# Side-chain replacements in a nanobody against a Kaiserbacteria carrier domain

A small, largely helical protein offers a binder little surface to hold. At this site, aliphatic and aromatic side chains lie beside polar residues and exposed backbone, so a nanobody must cover the nonpolar surface without stranding groups that need hydrogen bonds. The target is a carrier domain-containing protein from Candidatus Kaiserbacteria, and the sequence used may be a single domain of it. All structures and effects described here are computed, and none has been measured.

Target: MSKNQKHQDVRRWLIEWFGHQVAGGEVEVERHAGDNYFDRGWIDSLSVITLISALEDEFEIHFSNEEFQERSFATIDGLAEIIEKKRKKR

Starting nanobody: QVQLVESGGGLVQAGGSLRLSCAASGNIYGLRSWGWYRQTPGSQRELVATIDIDPDTDAGNTNYVDSVKGRFTISGDNAKNTVYLQMSSLKPEDTAVYYCNLVLSLGGLGLEFDYWGQGTQVTVSS

Computed backbone of the complex, before any changes:
């Protein structure tokens, strides 16, 4: 499973990651996956650095500067799309 | 947490040259906006030079205060997370404490992280 990661869903991973931080859990997170997660109060500026590092490790990617400048980076749905795009580019 | 370490300051005769270095430690993400500032006792810290470096292209836009144009050159080395200030044709009025500054911009998140070094003394004798 983890070795091949064929069923690994980037969006699901993000919902789970945020779900550990958010009082309403994964249900609340999924309901608002299109919202800016800073506006929701789900994460602070230091914790987002931890998230970025975890994503790069988990999905074996390196975010570009252009991607850090995209507004969609601040939403779960947008971040999942960015990561999926990078995985397809290989 | 990012730390900035300056080096390369010292005493030099007028007309001489020095190269300042500033290295960042830790994980850095986003657009790197590096700056060198200088300060004399009793005055405000003033901008000397900046370089905005895209970490993916190594391209950088530079800006200089008029008093150093043609004499100072700012440059970066993304692989080493380091910025340099090559100072040539030094004048006594360049005597100051020089500070390294790094601003990391993650514009999609609406975040900037702003870091300063402790400073390095440059003294230019006449």
């Amino acid at each position: 499973m983890s070795k091949n990661q064929k069923h690994q869903d980037v969006r699901r991973w993000l919902i789970e990651w945020f779900g550990h931080q958010v009082a309403g859990g994964e249900v609340e997170v999924e309901r608002h996956a299109g919202d800016n997660y800073f506006d929701r109060g789900w994460i602070d500026s230091l914790s987002v650095i931890t998230l970025i590092s975890a994503l790069e490790d988990e999905f074996e990617i390196h975010f570009s500067n252009e991607e850090f400048q995209e507004r969609s980076f601040a939403t779960i749905d947008g971040l999942a799309e960015i990561i999926e795009k990078k995985r397809k580019k290989r | 947490q990012v730390q900035l370490v300056e080096s390369g300051g010292g005493l030099v005769q007028a007309g001489g040259s020095l190269r300042l270095s500033c290295a960042a430690s830790g994980n850095i993400y986003g657009l790197r906006s590096w700056g060198w500032y200088r300060q004399t006792p009793g005055s405000q810290r003033e901008l000397v030079a900046t370089i905005d470096i895209d970490p993916d292209t190594d391209a950088g836009n530079t800006n200089y205060v008029d008093s150093v144009k043609g004499r100072f050159t700012i440059s970066g080395d993304n692989a080493k997370n380091t910025v340099y200030l090559q100072m040539s044709s030094l004048k006594p009025e360049d005597t100051a404490v020089y500070y390294c500054n790094l601003v990391l911009s993650l514009g999609g998140l609406g975040l900037e992280f702003d870091y300063w070094g402790q400073g390095t003394q440059v003294t230019v004798s006449s």

Residues are numbered sequentially along each chain, not by an antibody scheme. Every replacement is in the nanobody, and each step is compared with the incumbent, the best design so far. Initially, CDR1 and CDR3 meet the target's nonpolar surface, CDR3 also hydrogen-bonds to target Phe68 and Gln69, and CDR2 lies against target Ser64 and Asn65.

## 1. Y29F

Tyr29, in CDR1, rests against target Ile49, Ile52 and Phe68. Removing its hydroxyl is predicted to diminish binding. Phe29 keeps those partners and adds target Ser53 and Glu56, while nanobody Gly107 gains a backbone hydrogen bond to Phe68. These gains do not explain the loss, and the starting design remains the incumbent.

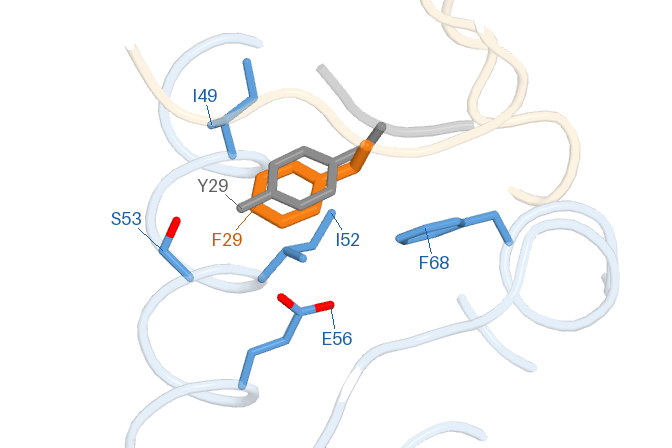
Y29F beside target Ile49, Ile52, Ser53, Glu56 and Phe68, with the old side chain gray, the new one orange and target residues blue. These views use one predicted model apiece and draw its polar contacts as dashes; the text counts only contacts that most of the models share.

## 2. L109F

Leu109, in CDR3, sits among target Tyr37, Phe38, Val48, Phe73 and Ala74. With phenylalanine here, predicted affinity is lower. The ring reaches the same residues, which suggests that this hydrophobic pocket suits a branched aliphatic group better than a larger, flat one.

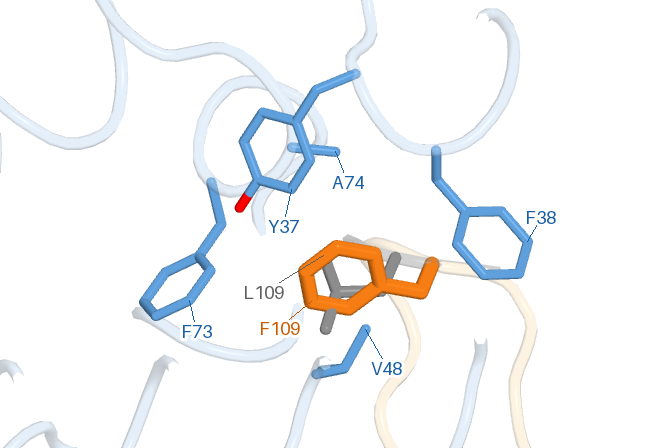
L109F with target Tyr37, Phe38, Val48, Phe73 and Ala74.

## 3. Y29H/L104V/S105L/L106F

Tyr29 covers target Ile49, Ile52 and Phe68. In CDR3, Leu104 has no stable target partner, the Ser105 backbone hydrogen-bonds to Gln69, and Leu106 touches Phe68. The modelled interface deteriorates. His29 loses Ile49 and Leu105 only grazes Gln69, although Phe106 extends to Ile49 and Ile52. The lost hydrogen bond and more polar ring may outweigh that gain.

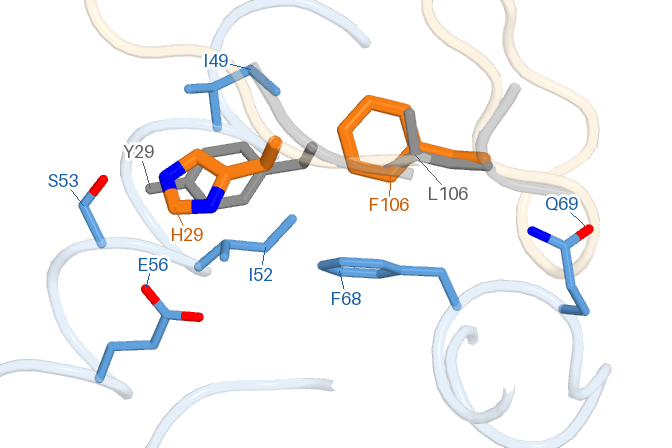
Y29H and L106F with target Ile49, Ile52, Ser53, Glu56, Phe68 and Gln69.

## 4. L111F

Leu111, in CDR3, lies against target Phe38 and Ser45. The replacement is predicted to be very harmful, and the nanobody has no reliable placement on the target. The loop, in this sequence context, may be unable to accommodate the ring.

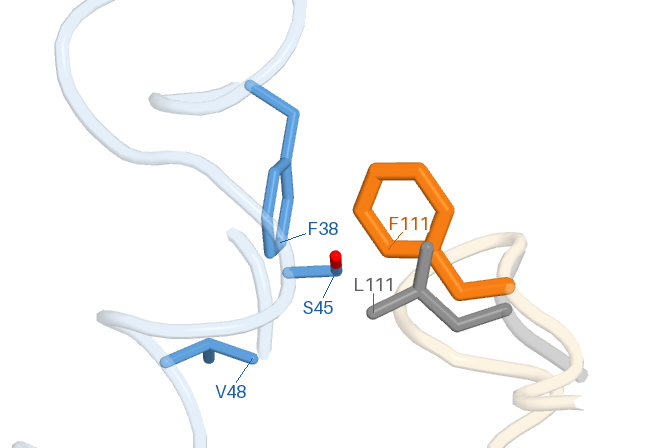
L111F with target Phe38, Ser45 and Val48.

## 5. Y29I/D56A/L109F

Tyr29 and Leu109 make the nonpolar contacts described above, while Asp56 in CDR2 touches target Ser64 and hydrogen-bonds to the Asn65 backbone. Predicted affinity is far lower, and the binding mode becomes uncertain. L109F is already unfavorable alone; losing an aromatic ring and a hydrogen-bonding carboxylate may compound it.

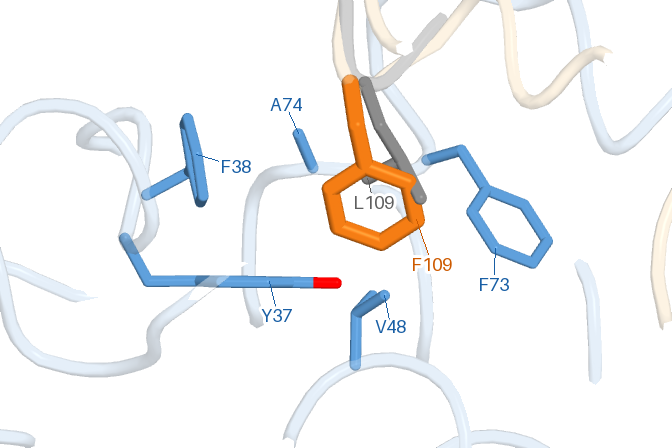
L109F with target Tyr37, Phe38, Val48, Phe73 and Ala74.

## 6. G30N/L31Q/G108N/L109D

In CDR1, Gly30 brushes target Asn65 and Phe68, and the Leu31 backbone hydrogen-bonds to Asn65. Gly108 pairs with the Phe68 backbone, and Leu109 fills its pocket. The modelled interaction gets much weaker, leaving no well-defined complex. The cost of burying aspartate among hydrophobic residues is a plausible cause, though it is not tested separately.

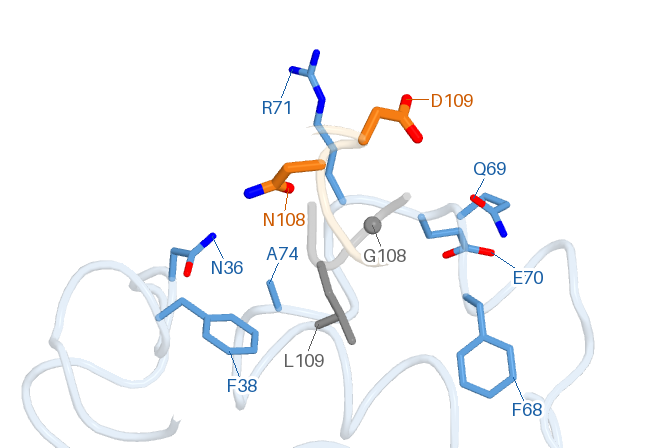
L109D and G108N, laid onto the incumbent's pose, with target Asn36, Phe38, Phe68, Gln69, Glu70, Arg71 and Ala74.

## 7. G107M/G108R/L111K

Gly107 and Gly108 hydrogen-bond through their backbones to target Gln69 and Phe68, respectively, and Leu111 touches Phe38 and Ser45. This set is predicted to diminish binding sharply, and no dependable pose emerges. Long side chains may obstruct the close backbone approach that glycine allows, and lysine brings charge toward an aromatic surface.

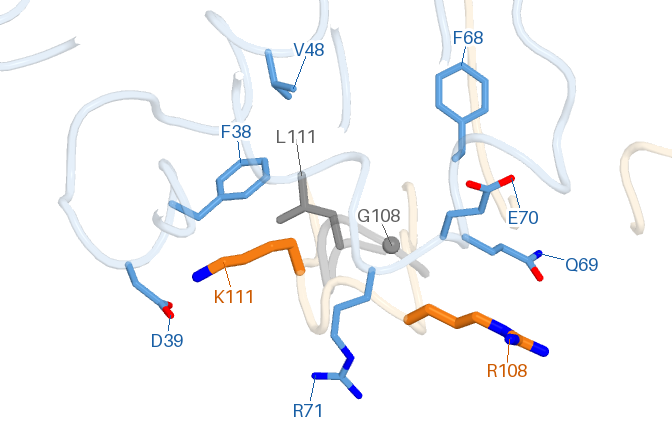
G108R and L111K with target Phe38, Asp39, Val48, Phe68, Gln69, Glu70 and Arg71.

## 8. S105P

Ser105 engages target Gln69 through its backbone. Proline is predicted to be harmless but no better, so the incumbent stays. The hydrogen bond survives, implying that it uses the carbonyl, since proline has no amide hydrogen. Elsewhere, Tyr29 gains contact with target Glu56 and nanobody Pro55 loses contact with Asn65.

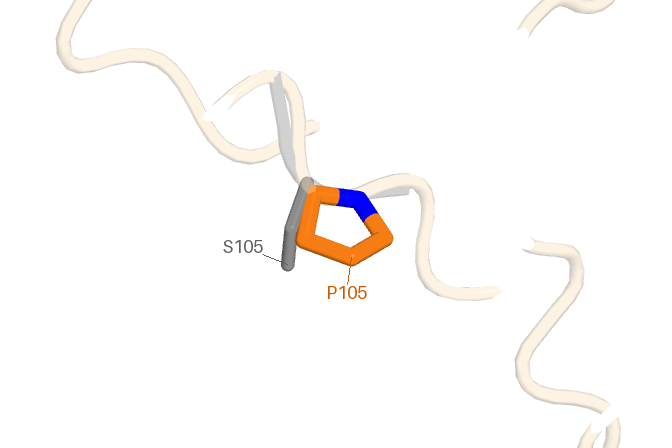
S105P, with no target residue close enough to be drawn.

## 9. Y29R/L106F/G107R/G108A

Tyr29 and Leu106 both touch target Phe68, and the two glycines bond to Gln69 and the Phe68 backbone. The modelled interface deteriorates severely, and its geometry cannot be assigned. As in step 7, both glycines are lost, which may disturb the turn; arginine at 29 also places charge near the target's isoleucines.

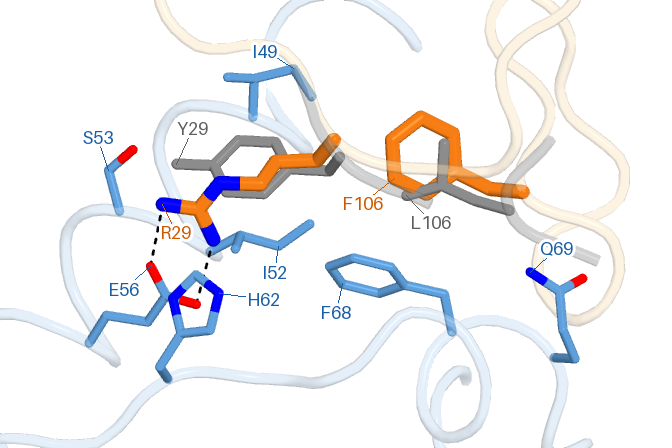
Y29R and L106F with target Ile49, Ile52, Ser53, Glu56, His62, Phe68 and Gln69.

## 10. Y29F/S105P/L106M/G110D

Tyr29 meets target Ile49, Ile52 and Phe68, Ser105 bonds to Gln69, Leu106 touches Phe68, and Gly110 in CDR3 has no lasting contact. Together the replacements are predicted to boost binding, and this design becomes the incumbent.

Phe29 again adds Ser53 and Glu56, Pro105 retains its bond, Met106 reaches Ile52 as well as Phe68, and Asp110 forms a salt bridge with target Arg71. In CDR2, Asp56 trades its hydrogen bond with the Asn65 backbone for one with His62, and Pro55 leaves Asn65. Neither Y29F nor S105P helps alone, so the flexible methionine, the charge pair or an interplay among the replacements probably accounts for the gain.

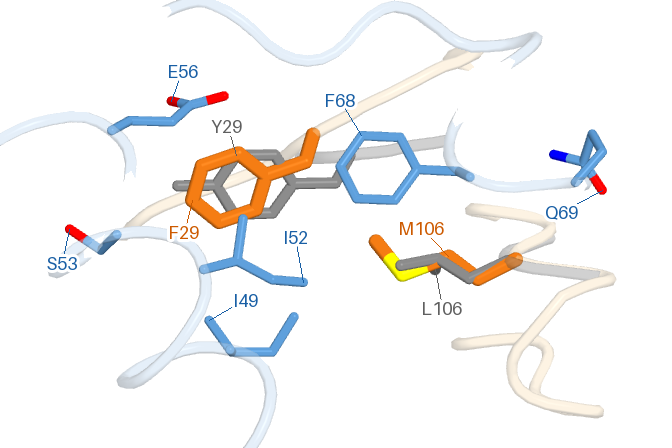
Y29F and L106M with target Ile49, Ile52, Ser53, Glu56, Phe68 and Gln69.

## 11. I53R

Nanobody Ile53, in CDR2, makes no persistent contact with the target. Arginine here is predicted to be harmful. It finds no target partner either, but the bond from Asp56 to target His62 disappears, suggesting an indirect effect on loop shape.

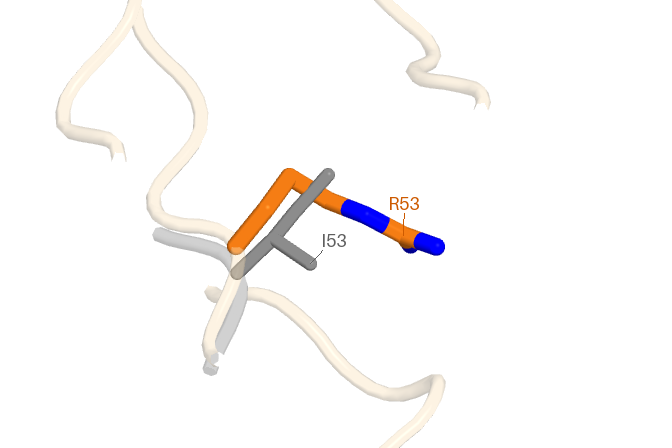
I53R, with no target residue close enough to be drawn.

## 12. F29W/D54S/G108I/L109E

Phe29 spans target Ile49, Ile52, Ser53, Glu56 and Phe68, and Asp54 in CDR2 now only skims Asn65. Gly108 and Leu109 retain their backbone bond and pocket. Predicted affinity falls steeply, with no trustworthy arrangement of the complex. As in step 6, a carboxylate replaces the pocket leucine while its neighboring glycine gains bulk, and either could be responsible.

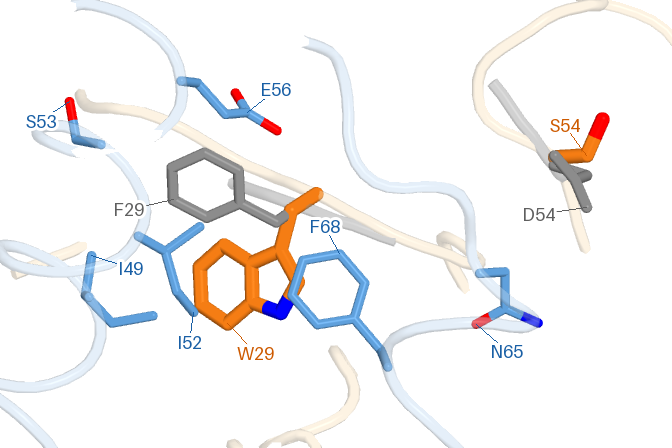
F29W and D54S, laid onto the incumbent's pose, with target Ile49, Ile52, Ser53, Glu56, Asn65 and Phe68.

## 13. F29K/L31H/G108W/L109W

Phe29 and Leu109 cover nonpolar target surface, while the Leu31 and Gly108 backbones bond to target Asn65 and Phe68. The modelled interaction gets far weaker and settles into no clear pose. Adjacent tryptophans probably overcrowd the CDR3 tip, and lysine is a poor chemical match for the isoleucines beneath position 29.

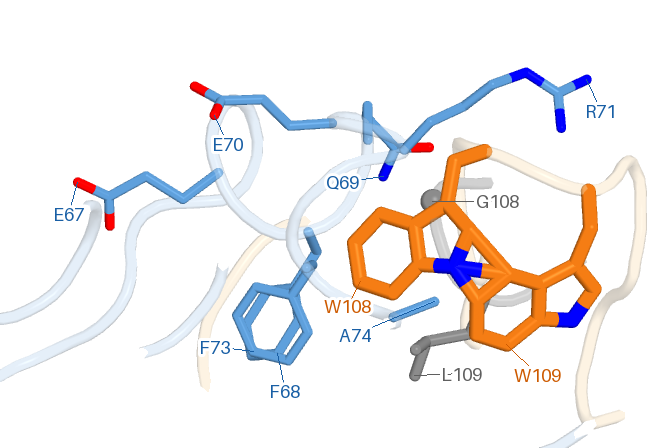
G108W and L109W, laid onto the incumbent's pose, with target Glu67, Phe68, Gln69, Glu70, Arg71, Phe73 and Ala74.

## 14. L104V

Leu104, near the start of CDR3, has no regular target contact. Valine is predicted to be helpful and is carried forward. It has no target partner either, so contacts do not explain the gain; a β-branched residue may support the loop's bound shape. Its presence in the unfavorable set of step 3 shows how a group can hide one member's effect.

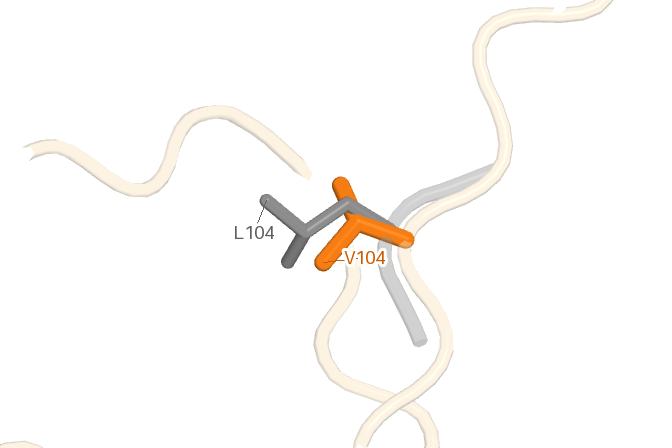
L104V, with no target residue close enough to be drawn.

## 15. F29R/P105K/M106F

Phe29 and Met106 share target Ile52 and Phe68, and Pro105 bonds to Gln69. Predicted affinity is much lower. Arg29 forms a salt bridge with Glu56, bonds to the Phe63 backbone and keeps Phe68, but abandons Ile49, Ile52 and Ser53. Lys105 preserves the backbone bond, Phe106 adds Ile49, and Asp56 loses target His62. The new polar contacts may not repay the loss of the ring at 29, although the other replacements could contribute.

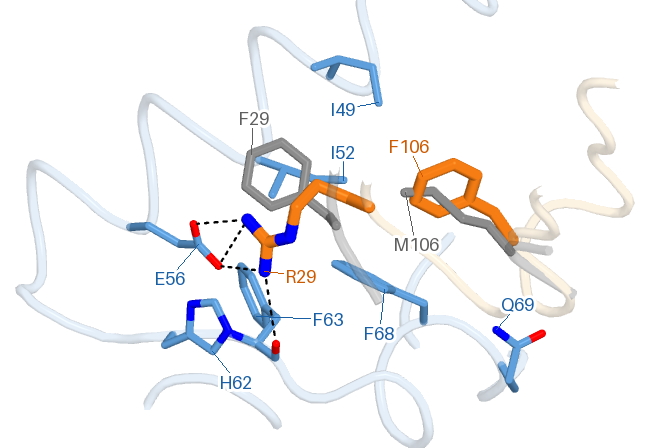
F29R and M106F with target Ile49, Ile52, Glu56, His62, Phe63, Phe68 and Gln69.

## 16. F29Y/L31F/G108S

Phe29 lies across the target's Ile49 to Glu56 stretch and Phe68, while Leu31 and Gly108 make their backbone bonds to Asn65 and Phe68. The modelled interface deteriorates. Tyr29 adds a hydrogen bond to Ser53, and Phe31 leans on Asn65. Ser108 keeps its backbone pairing, adds a side-chain bond to the Phe68 backbone and touches Gln69 and Phe73. However, Gly107 loses its bond to Phe68 and Asp56 its bond to His62. Even a small side chain at 108 may shift the turn, though its effect is not isolated.

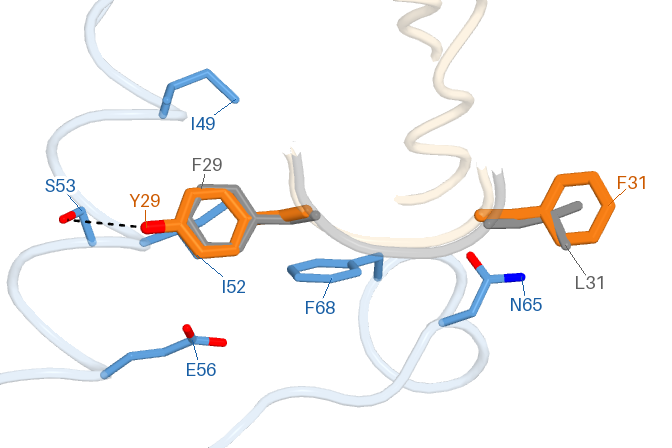
F29Y and L31F with target Ile49, Ile52, Ser53, Glu56, Asn65 and Phe68.

## 17. N27E/T57I/L111F

Asn27 in CDR1 only grazes target Ile49 and Ser53, Thr57 in CDR2 has no steady partner, and Leu111 touches Phe38 and Ser45. The modelled interaction gets stronger, giving a new incumbent. Glu27 hydrogen-bonds to Ser53, plausibly through its longer reach, while Ile57 stays off the target. Phe111 keeps leucine's partners, Asp56 settles against target His62, and Leu109 loses Phe73. Given step 4, the ring at 111 evidently depends on the surrounding sequence, and it may be merely tolerated here.

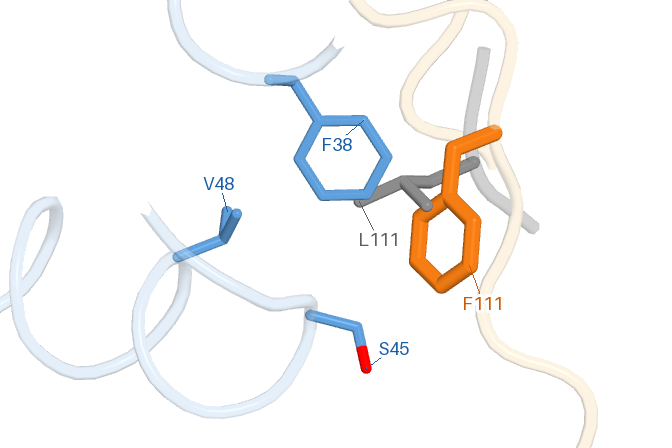
L111F with target Phe38, Ser45 and Val48.

## 18. F29M

Phe29 contacts target Ile49, Ile52, Ser53, Glu56 and Phe68. Methionine is predicted to diminish binding greatly. It loses Ile49 and Glu56, and the damage spreads: Met106 leaves Ile52, Gly107 loses its backbone bond to Phe68, and Asp56 no longer rests on His62. Hydrophobicity alone seems insufficient, and a broad, rigid ring may also brace the neighboring loops.

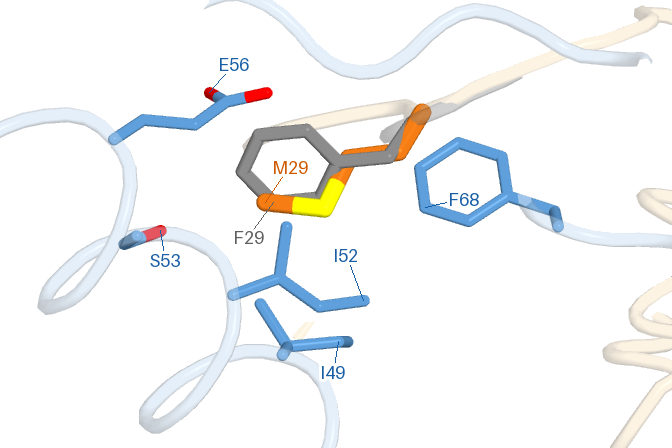
F29M with target Ile49, Ile52, Ser53, Glu56 and Phe68.

## What the predictions favor

The best design is that of step 17, carrying N27E/Y29F/T57I/L104V/S105P/L106M/G110D/L111F. Its predicted affinity is far higher than that of the starting nanobody, and its interface is modelled with confidence.

Final nanobody: QVQLVESGGGLVQAGGSLRLSCAASGEIFGLRSWGWYRQTPGSQRELVATIDIDPDIDAGNTNYVDSVKGRFTISGDNAKNTVYLQMSSLKPEDTAVYYCNLVVPMGGLDFEFDYWGQGTQVTVSS

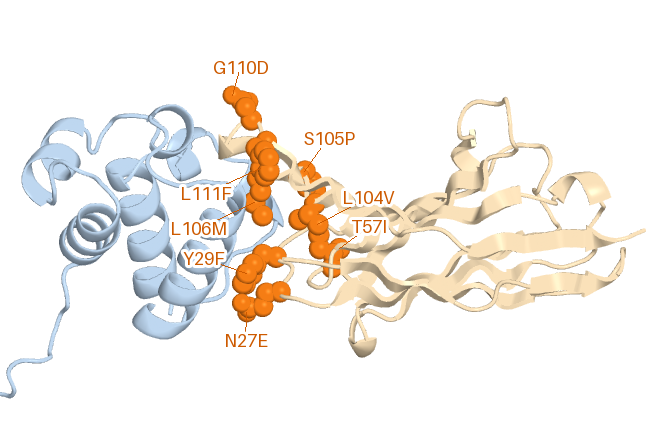
The final complex, with the target pale blue, the nanobody pale orange and side chains that differ from the start as orange spheres.

The predictions favor an aromatic ring at nanobody position 29 over target Ile49, Ile52 and Phe68, with the choice between phenylalanine and tyrosine depending on context. Met106 shares this patch. Leucine suits position 109, among target Tyr37, Phe38, Val48 and Ala74. Beside it, leucine or, in a compatible background, phenylalanine at 111 covers Phe38 and Ser45, while Phe113 covers Ser45 and Ile49.

Between these patches, Pro105, Gly107 and Gly108 present backbone to target Phe68, Gln69 and Arg71. Polar side chains fit at the rim, where Glu27 meets target Ser53 and Asp56 meets His62. The Asp110 salt bridge of step 10 is not among the final contacts, so its value is uncertain. Away from the target, the models prefer valine to leucine at 104 and isoleucine to arginine at 53.

The modelled results argue against methionine at 29 and phenylalanine at 109. Less directly, because the evidence comes from combined replacements, they also discourage charge at 29, 109 or 111 and side chains on the glycines at 107 and 108.